The site to be covered on this PRC-barrel domain-containing protein mixes lysines and acidic side chains with small residues that leave the backbone exposed, spread over strands and the loops beside them. An antibody Fv has to fit that uneven surface while paying for any polar groups it takes out of water. Every structure and every effect on binding described here is computed by a model that predicts and assesses the interface, and none is measured.

Target sequence: MSDSIWGYQPTTGHTAGTDLIGYKVEATDGSIGKVDKHSDDVNSSYLVVDTGVWIFGKHVLLPAGTVKTVDQAERKIYVDLTKEQIKDSPEFDKDKHAGDAGYHEQVGSYYQSHRRV

Starting Fv: VH: QVQLVQSGAEVKKPGASVKVSCKASGYTFTDYFIHWVRQAPGQGLEWMGRIHPGTELIKYAPRLQDRVTMTRDTSTSTVYMELSSLRSEDTAVYYCARSDSSDSKRMYWGQGTTVTVSS VL: DVVMTQSPLSLPVTLGQPASISCKSSQSLVDFDGELQLNWFQQRPGQSPRRLIYEGSNRDSGVPDRFSGSGSGTDFTLKISRVEAEDVGVYYCMQDGDANRTFGQGTRLEIK

Computed backbone of the complex, before any changes:
């Protein structure tokens, strides 16, 4: 069984092919931004989230395995992470890190370690 | 039409538990959060928590998290709220409410369930 | 916890006159894109609550346009432009900015 951090868990309500752009992303302690881009690639699924003014207008990458609920009714995505955990994640550069295997390994390891907490 | 129908009134002694049900109909049960809100006599509203029936994502109000449990049964389209170690201050009307949708922007509420805790 | 403080707690109003209810939060309710994480509810005597306003200023479906919400940061206002007899009840603000929800203590609106 794959427990990959890079795949949606079957309990999330995610439907393959759903356009998630513009969904609000909710941490356990508040909203963090909106989905700017996403990948549904097998074993490499993730969200790129525009954090607005929260992290100086930067983007963050969230592996699909961090998602707990995709709520199409309210157009929201809930992740099982705090805002601080997301803020402390390896810095994402959307021009350099999209498709970068080194970054993918680094951010994947970071979030995998926070699942155990 | 969306409906939330709650179980009937309960009288309990301190230290007991109560389990209130909220049966949903008229929509896809697994797509919407159900919230629980209570109101003590003559008092304001207090949010208790929410559950997503499709994914079982749950958030409890911090003041109640040690005593409240929310569950659901998808085969009957019913959510449950259980409050343990009851005290007299838990005497209240308990409401379930469904979250809105992007299409309708309307909340739906159950009729309320009166729970009385007295010795 | 985010504390929500309403004023006034009791609001007698003459039919046809405006009413204004204030709500203050203990921390900012502005999210990352400027939307207000603030809701207004009405509870008529003997009824379940009803949401009137979401995201600070947007009316729920079926809510008359005499109800309006406004605010910034930590200060929020619900206005009723012309109070009608059916508006009697208790009004609550509620924040949803920290994943919890907390209500104000309520404002009882009465016709004098």
């Amino acid at each position: 069984m794959s427990d990959s951090i890079w795949g949606y868990q079957p309990t999330t309500g995610h439907t393959a092919g759903t356009d998630l752009i513009g969904y609000k992303v909710e941490a356990t302690d508040g909203s963090i931004g909106k989905v700017d881009k996403h990948s549904d690639d097998v074993n490499s699924s993730y969200l790129v989230v525009d954090t607005g003014v929260w992290i100086f207008g930067k983007h963050v990458l969230l592996p699909a395995g961090t998602v707990k609920t995709v709520d199409q009714a309210e157009r929201k995505i809930y992740v099982d992470l705090t805002k601080e955990q997301i803020k402390d994640s390896p810095e994402f550069d959307k021009d350099k890190h999209a498709g970068d295997a080194g970054y993918h390994e680094q951010v994947g390891s970071y979030y995998q370690s926070h699942r155990r907490v | 039409q969306v409906q939330l129908v709650q179980s009937g009134a309960e009288v309990k002694k301190p230290g007991a538990s109560v389990k209130v049900s909220c049966k949903a109909s008229g929509y896809t049960f697994t797509d919407y959060f159900i919230h629980w809100v209570r109101q003590a006599p003559g008092q304001g509203l207090e949010w208790m928590g929410r559950i997503h029936p499709g994914t079982e994502l749950i958030k409890y109000a911090p003041r109640l998290q040690d005593r409240v449990t929310m569950t659901r049964d998808t085969s009957t389209s019913t959510v449950y709220m259980e409050l343990s170690s009851l005290r007299s201050e838990d005497t209240a009307v308990y409401y379930c409410a469904r979250s809105d949708s992007s299409d309708s922007k309307r909340m739906y509420w159950g009729q309320g369930t009166t729970v009385t805790v007295s010795s | 916890d985010v504390v929500m403080t309403q004023s006034p707690l009791s609001l007698p109003v003459t039919l046809g006159q405006p009413a204004s209810i204030s709500c203050k939060s203990s921390q900012s309710l502005v999210d990352f894109d400027g939307e207000l994480q603030l809701n207004w509810f009405q509870q008529r005597p003997g009824q379940s609550p009803r949401r009137l306003i979401y995201e600070g200023s947007n009316r729920d479906s079926g809510v008359p346009d005499r109800f309006s919400g406004s605010g910034s940061g930590t200060d929020f206002t619900l206005k009723i432009s012309r109070v009608e007899a059916e508006d009697v009840g208790v009004y609550y603000c509620m924040q949803d900015g920290d994943a919890n929800r907390t209500f104000g203590q309520g404002t009882r609106l009465e016709i004098k």

Numbering is sequential along each chain, without an antibody scheme. Binder residues are marked heavy or light, and each candidate is made from the running best. At the start, the heavy chain covers the target's stretch from K68 to Y78. On the light chain, D31 and E35 form salt bridges with target K24, and light D33 pairs with target K34.

The first candidate is heavy T55S/L57V, in CDR-H2. Heavy T55 rests against target T12 and T69 and hydrogen bonds to T69, while heavy L57 lies against target K68 and Y78. The T55S/L57V variant is one to drop, predicted to bind far worse. The model can no longer place the Fv with confidence. Both side chains lose a carbon, so lost packing is plausible, but neither mutation can be blamed alone.

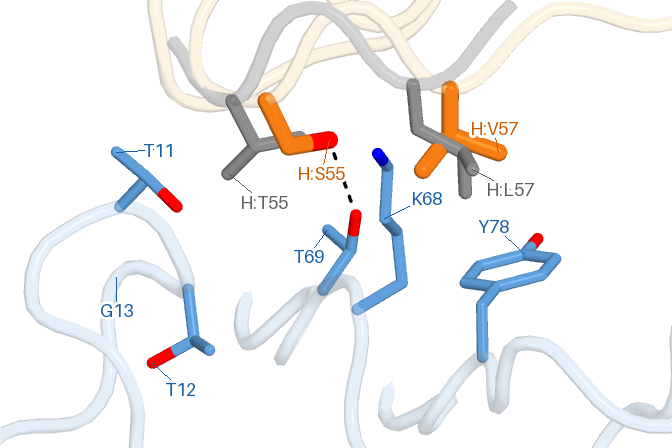
Heavy T55S/L57V near target T12, K68, T69 and Y78, with old side chains in gray, new ones in orange and target residues in blue. In every panel, a dashed line is a polar contact in that particular model; some don't hold up in repeat predictions, and the text doesn't count them.

Next is light G97T, in CDR-L3, where the glycine makes no consistent contact with the target. Given G97T, the model expects improved binding, and the mutation is carried forward. The threonine makes no consistent contact either, so the contacts don't explain the gain. A beta-branched residue allows fewer backbone conformations than glycine and might steady the loop, but that is a guess.

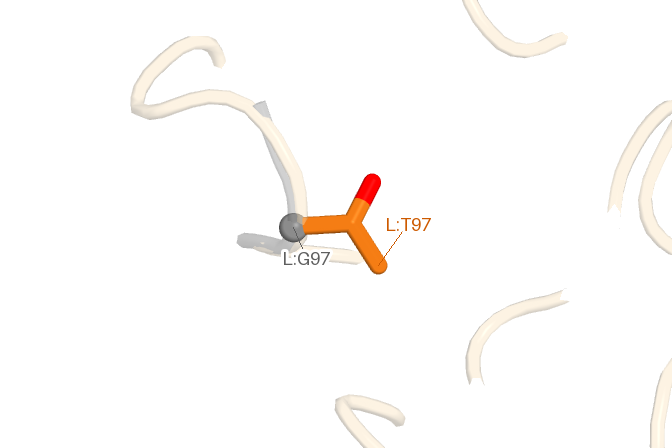
Light G97T, with no target residue near enough to be drawn.

Light F32Q changes the CDR-L1 phenylalanine that lies across target K24, S31, G33 and K34. The model's output for F32Q is severely impaired binding. No reliable docking remains from which to read new contacts. A flat ring can cover the backbone at a glycine and the aliphatic stems of lysines, and a flexible, polar amide is probably a poor substitute.

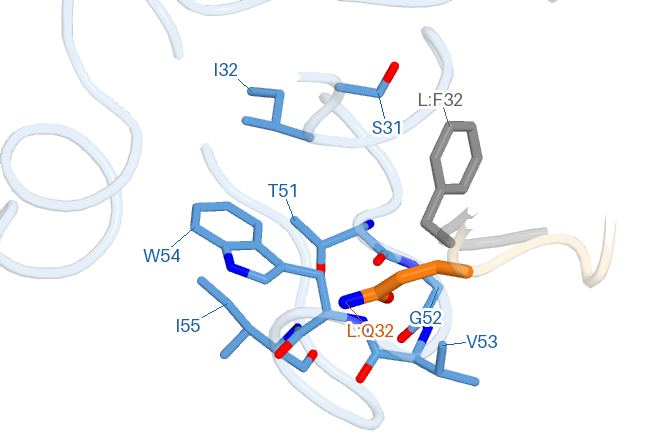
Light F32Q laid onto the earlier design's pose, near target S31, I32, T51, V53 and W54.

Light F32L puts an aliphatic hydrophobe in place of the same ring, over the same target patch. Against the running best, F32L is predicted to be far weaker. The model finds no convincing placement for it. Leucine is greasy but shorter and branched, which suggests that hydrophobicity alone is not enough here.

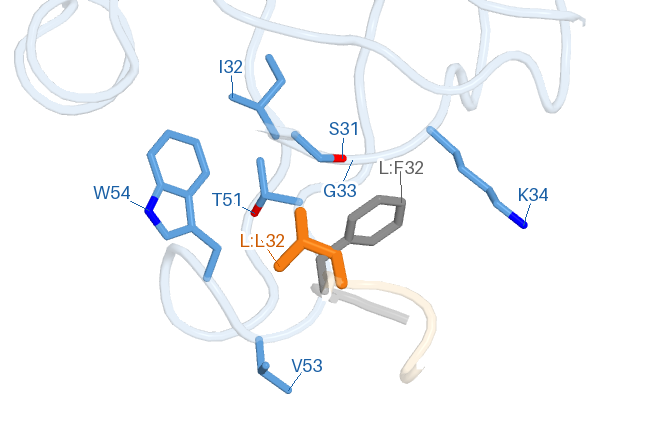
Light F32L beside target S31, G33, K34 and V53.

Light F32Y keeps the ring that covers target S31 and G33 and adds a hydroxyl at its tip. The F32Y variant is discarded, with much worse predicted binding. Its position on the target is again uncertain. The hydroxyl may lack room, or may be buried without a hydrogen-bond partner. Either way, being aromatic does not appear sufficient.

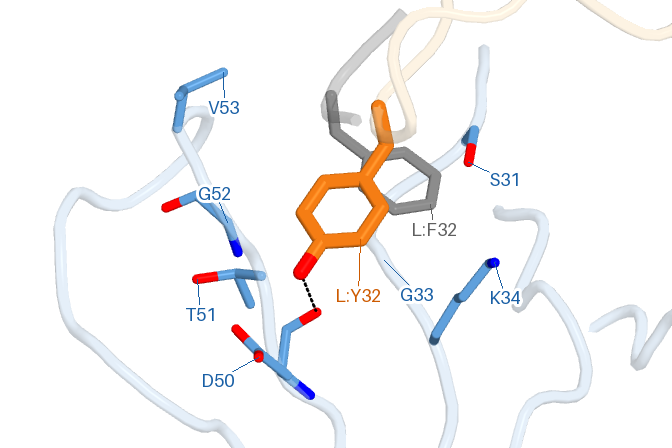
Light F32Y with target S31, G33, K34 and the stretch from D50 to V53.

Light F32M replaces the ring between target K24 and K34 with a flexible, nonpolar side chain of fairly similar volume. Given F32M, the model expects sharply diminished binding. It offers no dependable complex. Methionine can often mould itself to a hydrophobic site, so this result points to a need for phenylalanine's particular combination of flatness, size and nonpolar edge.

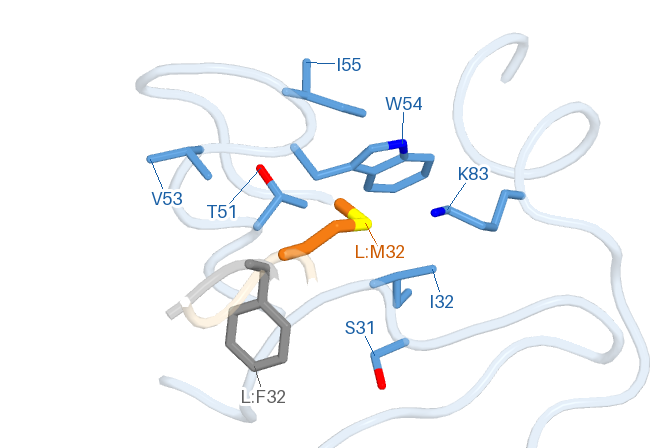
Light F32M overlaid on the earlier design's pose, near target S31, I32, V53 and W54.

Heavy S102M is in CDR-H3. In the running best, this serine hydrogen bonds to the backbone of target A73 through both its own backbone and its side chain, and it leans on target R75. For S102M, the model returns greatly impaired binding. The Fv has no well-defined placement. Methionine cannot reproduce the hydroxyl's hydrogen bond, and its bulk may also keep the two backbones apart.

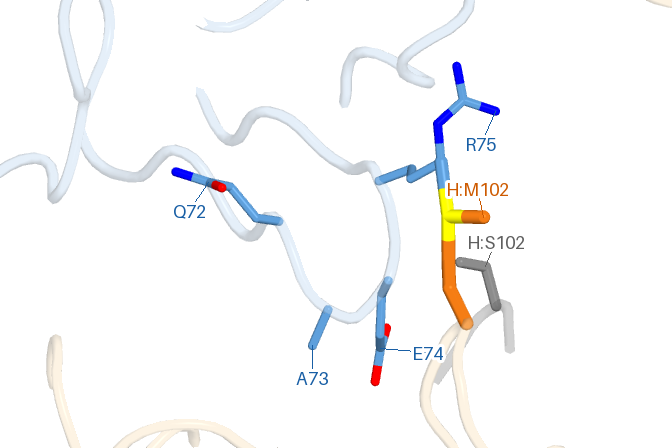
Heavy S102M next to target Q72, A73, E74 and R75.

Heavy D100T, in the same loop, changes an aspartate that sits close to another negative charge, target E74. Compared with the running best, D100T is predicted to be stronger, so it joins light G97T. The threonine hydrogen bonds to target E74. The likely benefit is twofold: a repulsion between carboxylates disappears, and a neutral donor of similar size takes its place.

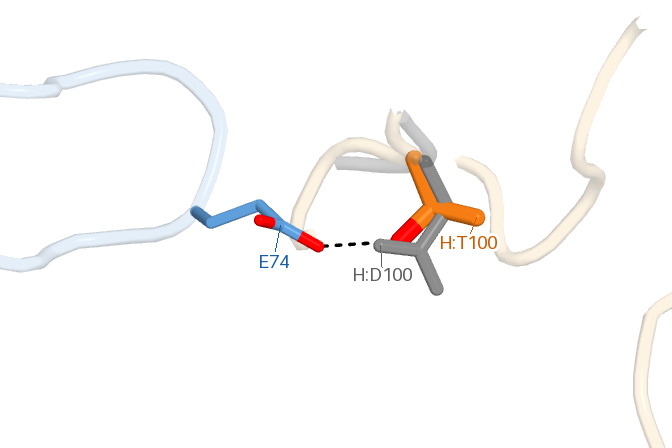
Heavy D100T and target E74.

The next candidate combines heavy L57I with light D98L. Heavy L57 contacts target K68 and Y78, while light D98, in CDR-L3, only grazes target D29 and G30. The heavy L57I/light D98L variant is dropped, as it is predicted to bind far worse. The model cannot settle on a binding geometry. Moving the branch point at heavy 57 could disturb packing, and leucine at light 98 could be ill suited to its polar surroundings, but the pair doesn't separate these possibilities.

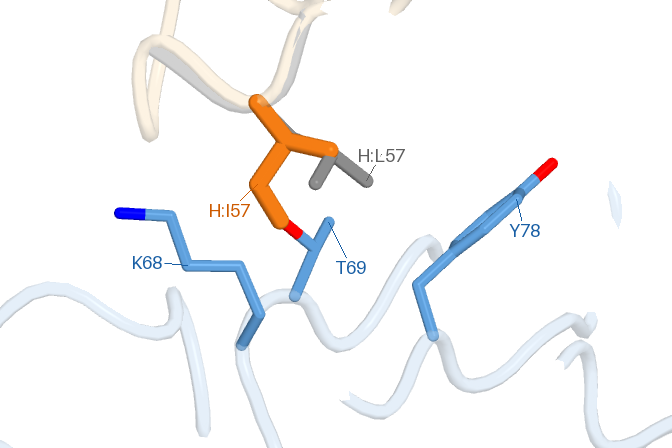
Heavy L57I laid onto the earlier design's pose, with target K68, T69 and Y78.

Heavy D31W puts a large indole in CDR-H1, where the aspartate just brushes target D71 and A73. Given D31W, the model expects heavily diminished binding. There is no trustworthy pose, and such faint original contacts don't explain so large a loss. Tryptophan may simply be too big for this edge of the interface.

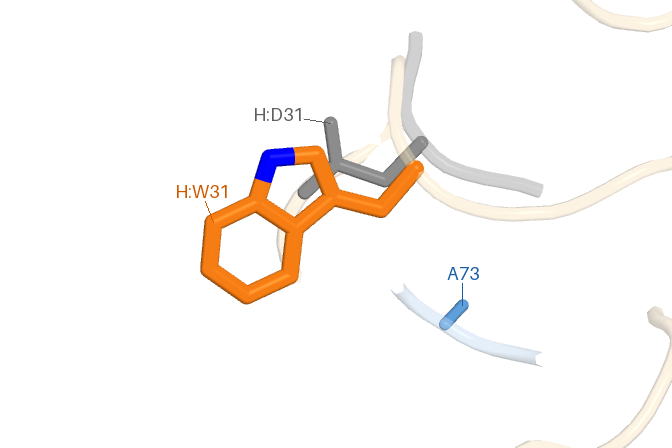
Heavy D31W near target A73.

Heavy Y32I changes the neighbouring tyrosine, which sits against target A73. The model's output for Y32I is impaired binding. Isoleucine hardly reaches A73, and contacts disappear elsewhere too: heavy S102 leaves target R75, and light F32 loses a backbone hydrogen bond that it makes to target V53 in the running best. Since both chains are affected, the tyrosine may help set how the whole Fv is seated.

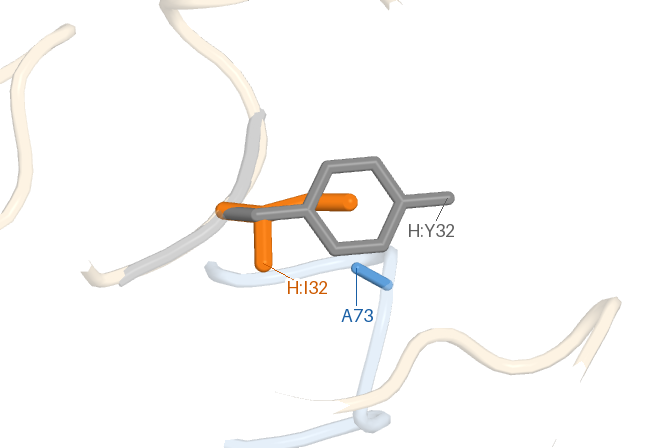
Heavy Y32I beside target A73.

Light D98E lengthens the acidic side chain that skims target D29 and G30. Set against the running best, D98E is predicted to be about equivalent, and the aspartate stays. The glutamate now makes contact with target E26 and G30, but also brings its charge close to that of E26. Added packing and added repulsion may roughly cancel.

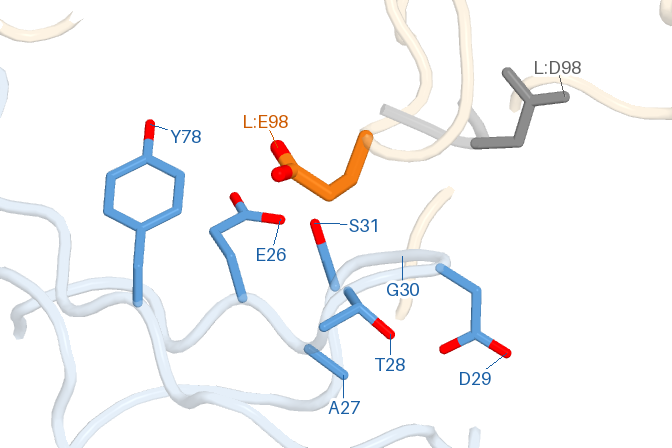
Light D98E, with the old binder laid onto the new pose, near target E26, D29 and G30.

Heavy T55N is then paired with light F32H. Heavy T55 still touches target T12 and hydrogen bonds to target T69. Light F32 by now covers target K24 and S31 through K34, and has its backbone bond to target V53. The heavy T55N/light F32H variant is set aside, with far worse modelled binding. No credible docking emerges. A smaller, more polar ring failing would fit the other substitutions at light 32, although the asparagine may contribute as well.

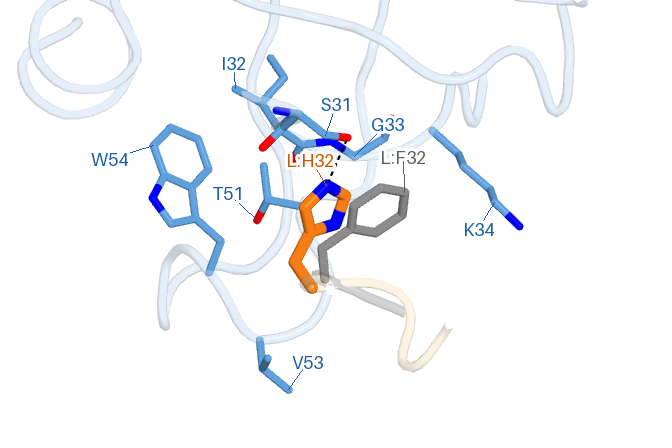
Light F32H among target S31, I32, G33, K34 and V53.

Heavy L57D/S99N changes the leucine lying on target K68 and Y78, along with a CDR-H3 serine that began with a hydrogen bond to target E74 but now scarcely meets it. Given L57D/S99N, the model expects improved binding, and both mutations enter the running best. Heavy D57 keeps contact with target K68, trades Y78 for T69, and hydrogen bonds to T69. Heavy N99 remains marginal at target E74. The new hydrogen bond is a reasonable explanation, and an acid near a lysine may help even though no salt bridge is seen. Neither mutation is tested alone, so the credit belongs to the pair.

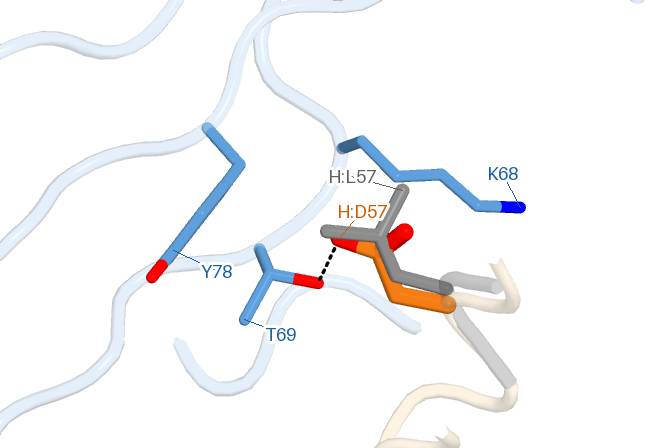
Heavy L57D with target K68, T69 and Y78.

Heavy T100R/S101F swaps the threonine bonded to target E74 for a positive side chain, and the serine resting on target A73 for an aromatic one. For T100R/S101F, the model reports strongly impaired binding. Despite its opposite charge, the arginine makes only glancing contact with E74, and the phenylalanine lies against E74 instead. Heavy S102 loses its hydrogen bonds to target A73 and its contact with target R75. The combined bulk probably pushes CDR-H3 out of its close fit.

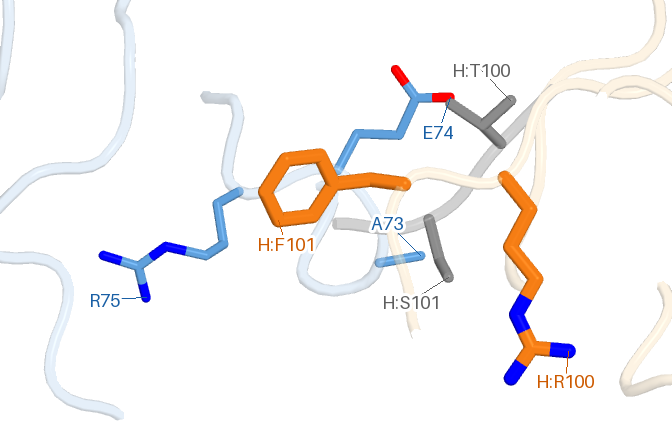
Heavy T100R/S101F near target A73, E74 and R75.

The best design overall carries heavy L57D/S99N/D100T and light G97T. It is predicted to bind far better than the starting Fv, and the model is confident in its interface.

Final Fv: VH: QVQLVQSGAEVKKPGASVKVSCKASGYTFTDYFIHWVRQAPGQGLEWMGRIHPGTEDIKYAPRLQDRVTMTRDTSTSTVYMELSSLRSEDTAVYYCARNTSSDSKRMYWGQGTTVTVSS VL: DVVMTQSPLSLPVTLGQPASISCKSSQSLVDFDGELQLNWFQQRPGQSPRRLIYEGSNRDSGVPDRFSGSGSGTDFTLKISRVEAEDVGVYYCMQDTDANRTFGQGTRLEIK

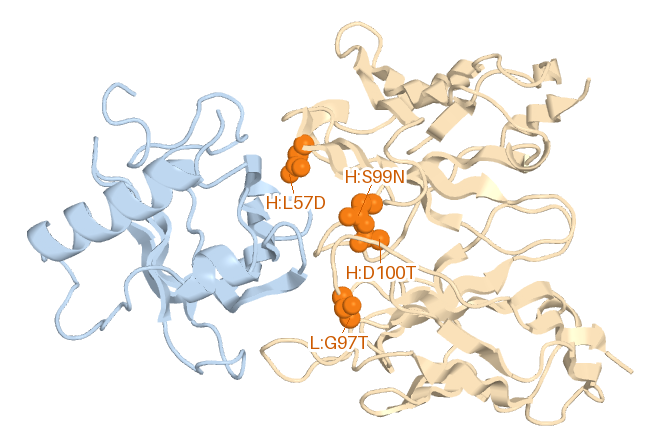
The whole final complex, with the target in pale blue, the binder in pale orange and side chains that differ from the start as orange spheres.

On the light chain, the predictions favor phenylalanine at 32, lying over target S31 through K34 with a backbone bond to target V53. Glutamine, leucine, tyrosine and methionine all fare badly there, as does histidine in a double mutant. Around it, acidic light D31, D33 and E35 keep their salt bridges to target K24 and K34, though no candidate tests them. Threonine is preferred to glycine at light 97, for reasons the contacts don't reveal.

On the heavy chain, the predictions favor small polar residues facing the target's A73 to R75 turn: a neutral donor at heavy 100 for target E74, and serine at heavy 102 for the A73 backbone. Tyrosine is preferred to isoleucine at heavy 32. Target T69 is held by hydrogen bonds from heavy T55 and D57, the latter favored together with heavy N99, while the unmutated heavy F33 and H52 supply packing nearby. The things to avoid, going by the model, are an acid next to target E74, bulky side chains across heavy 100 to 102, and tryptophan at heavy 31, where a light contact does not mean the position is free to change.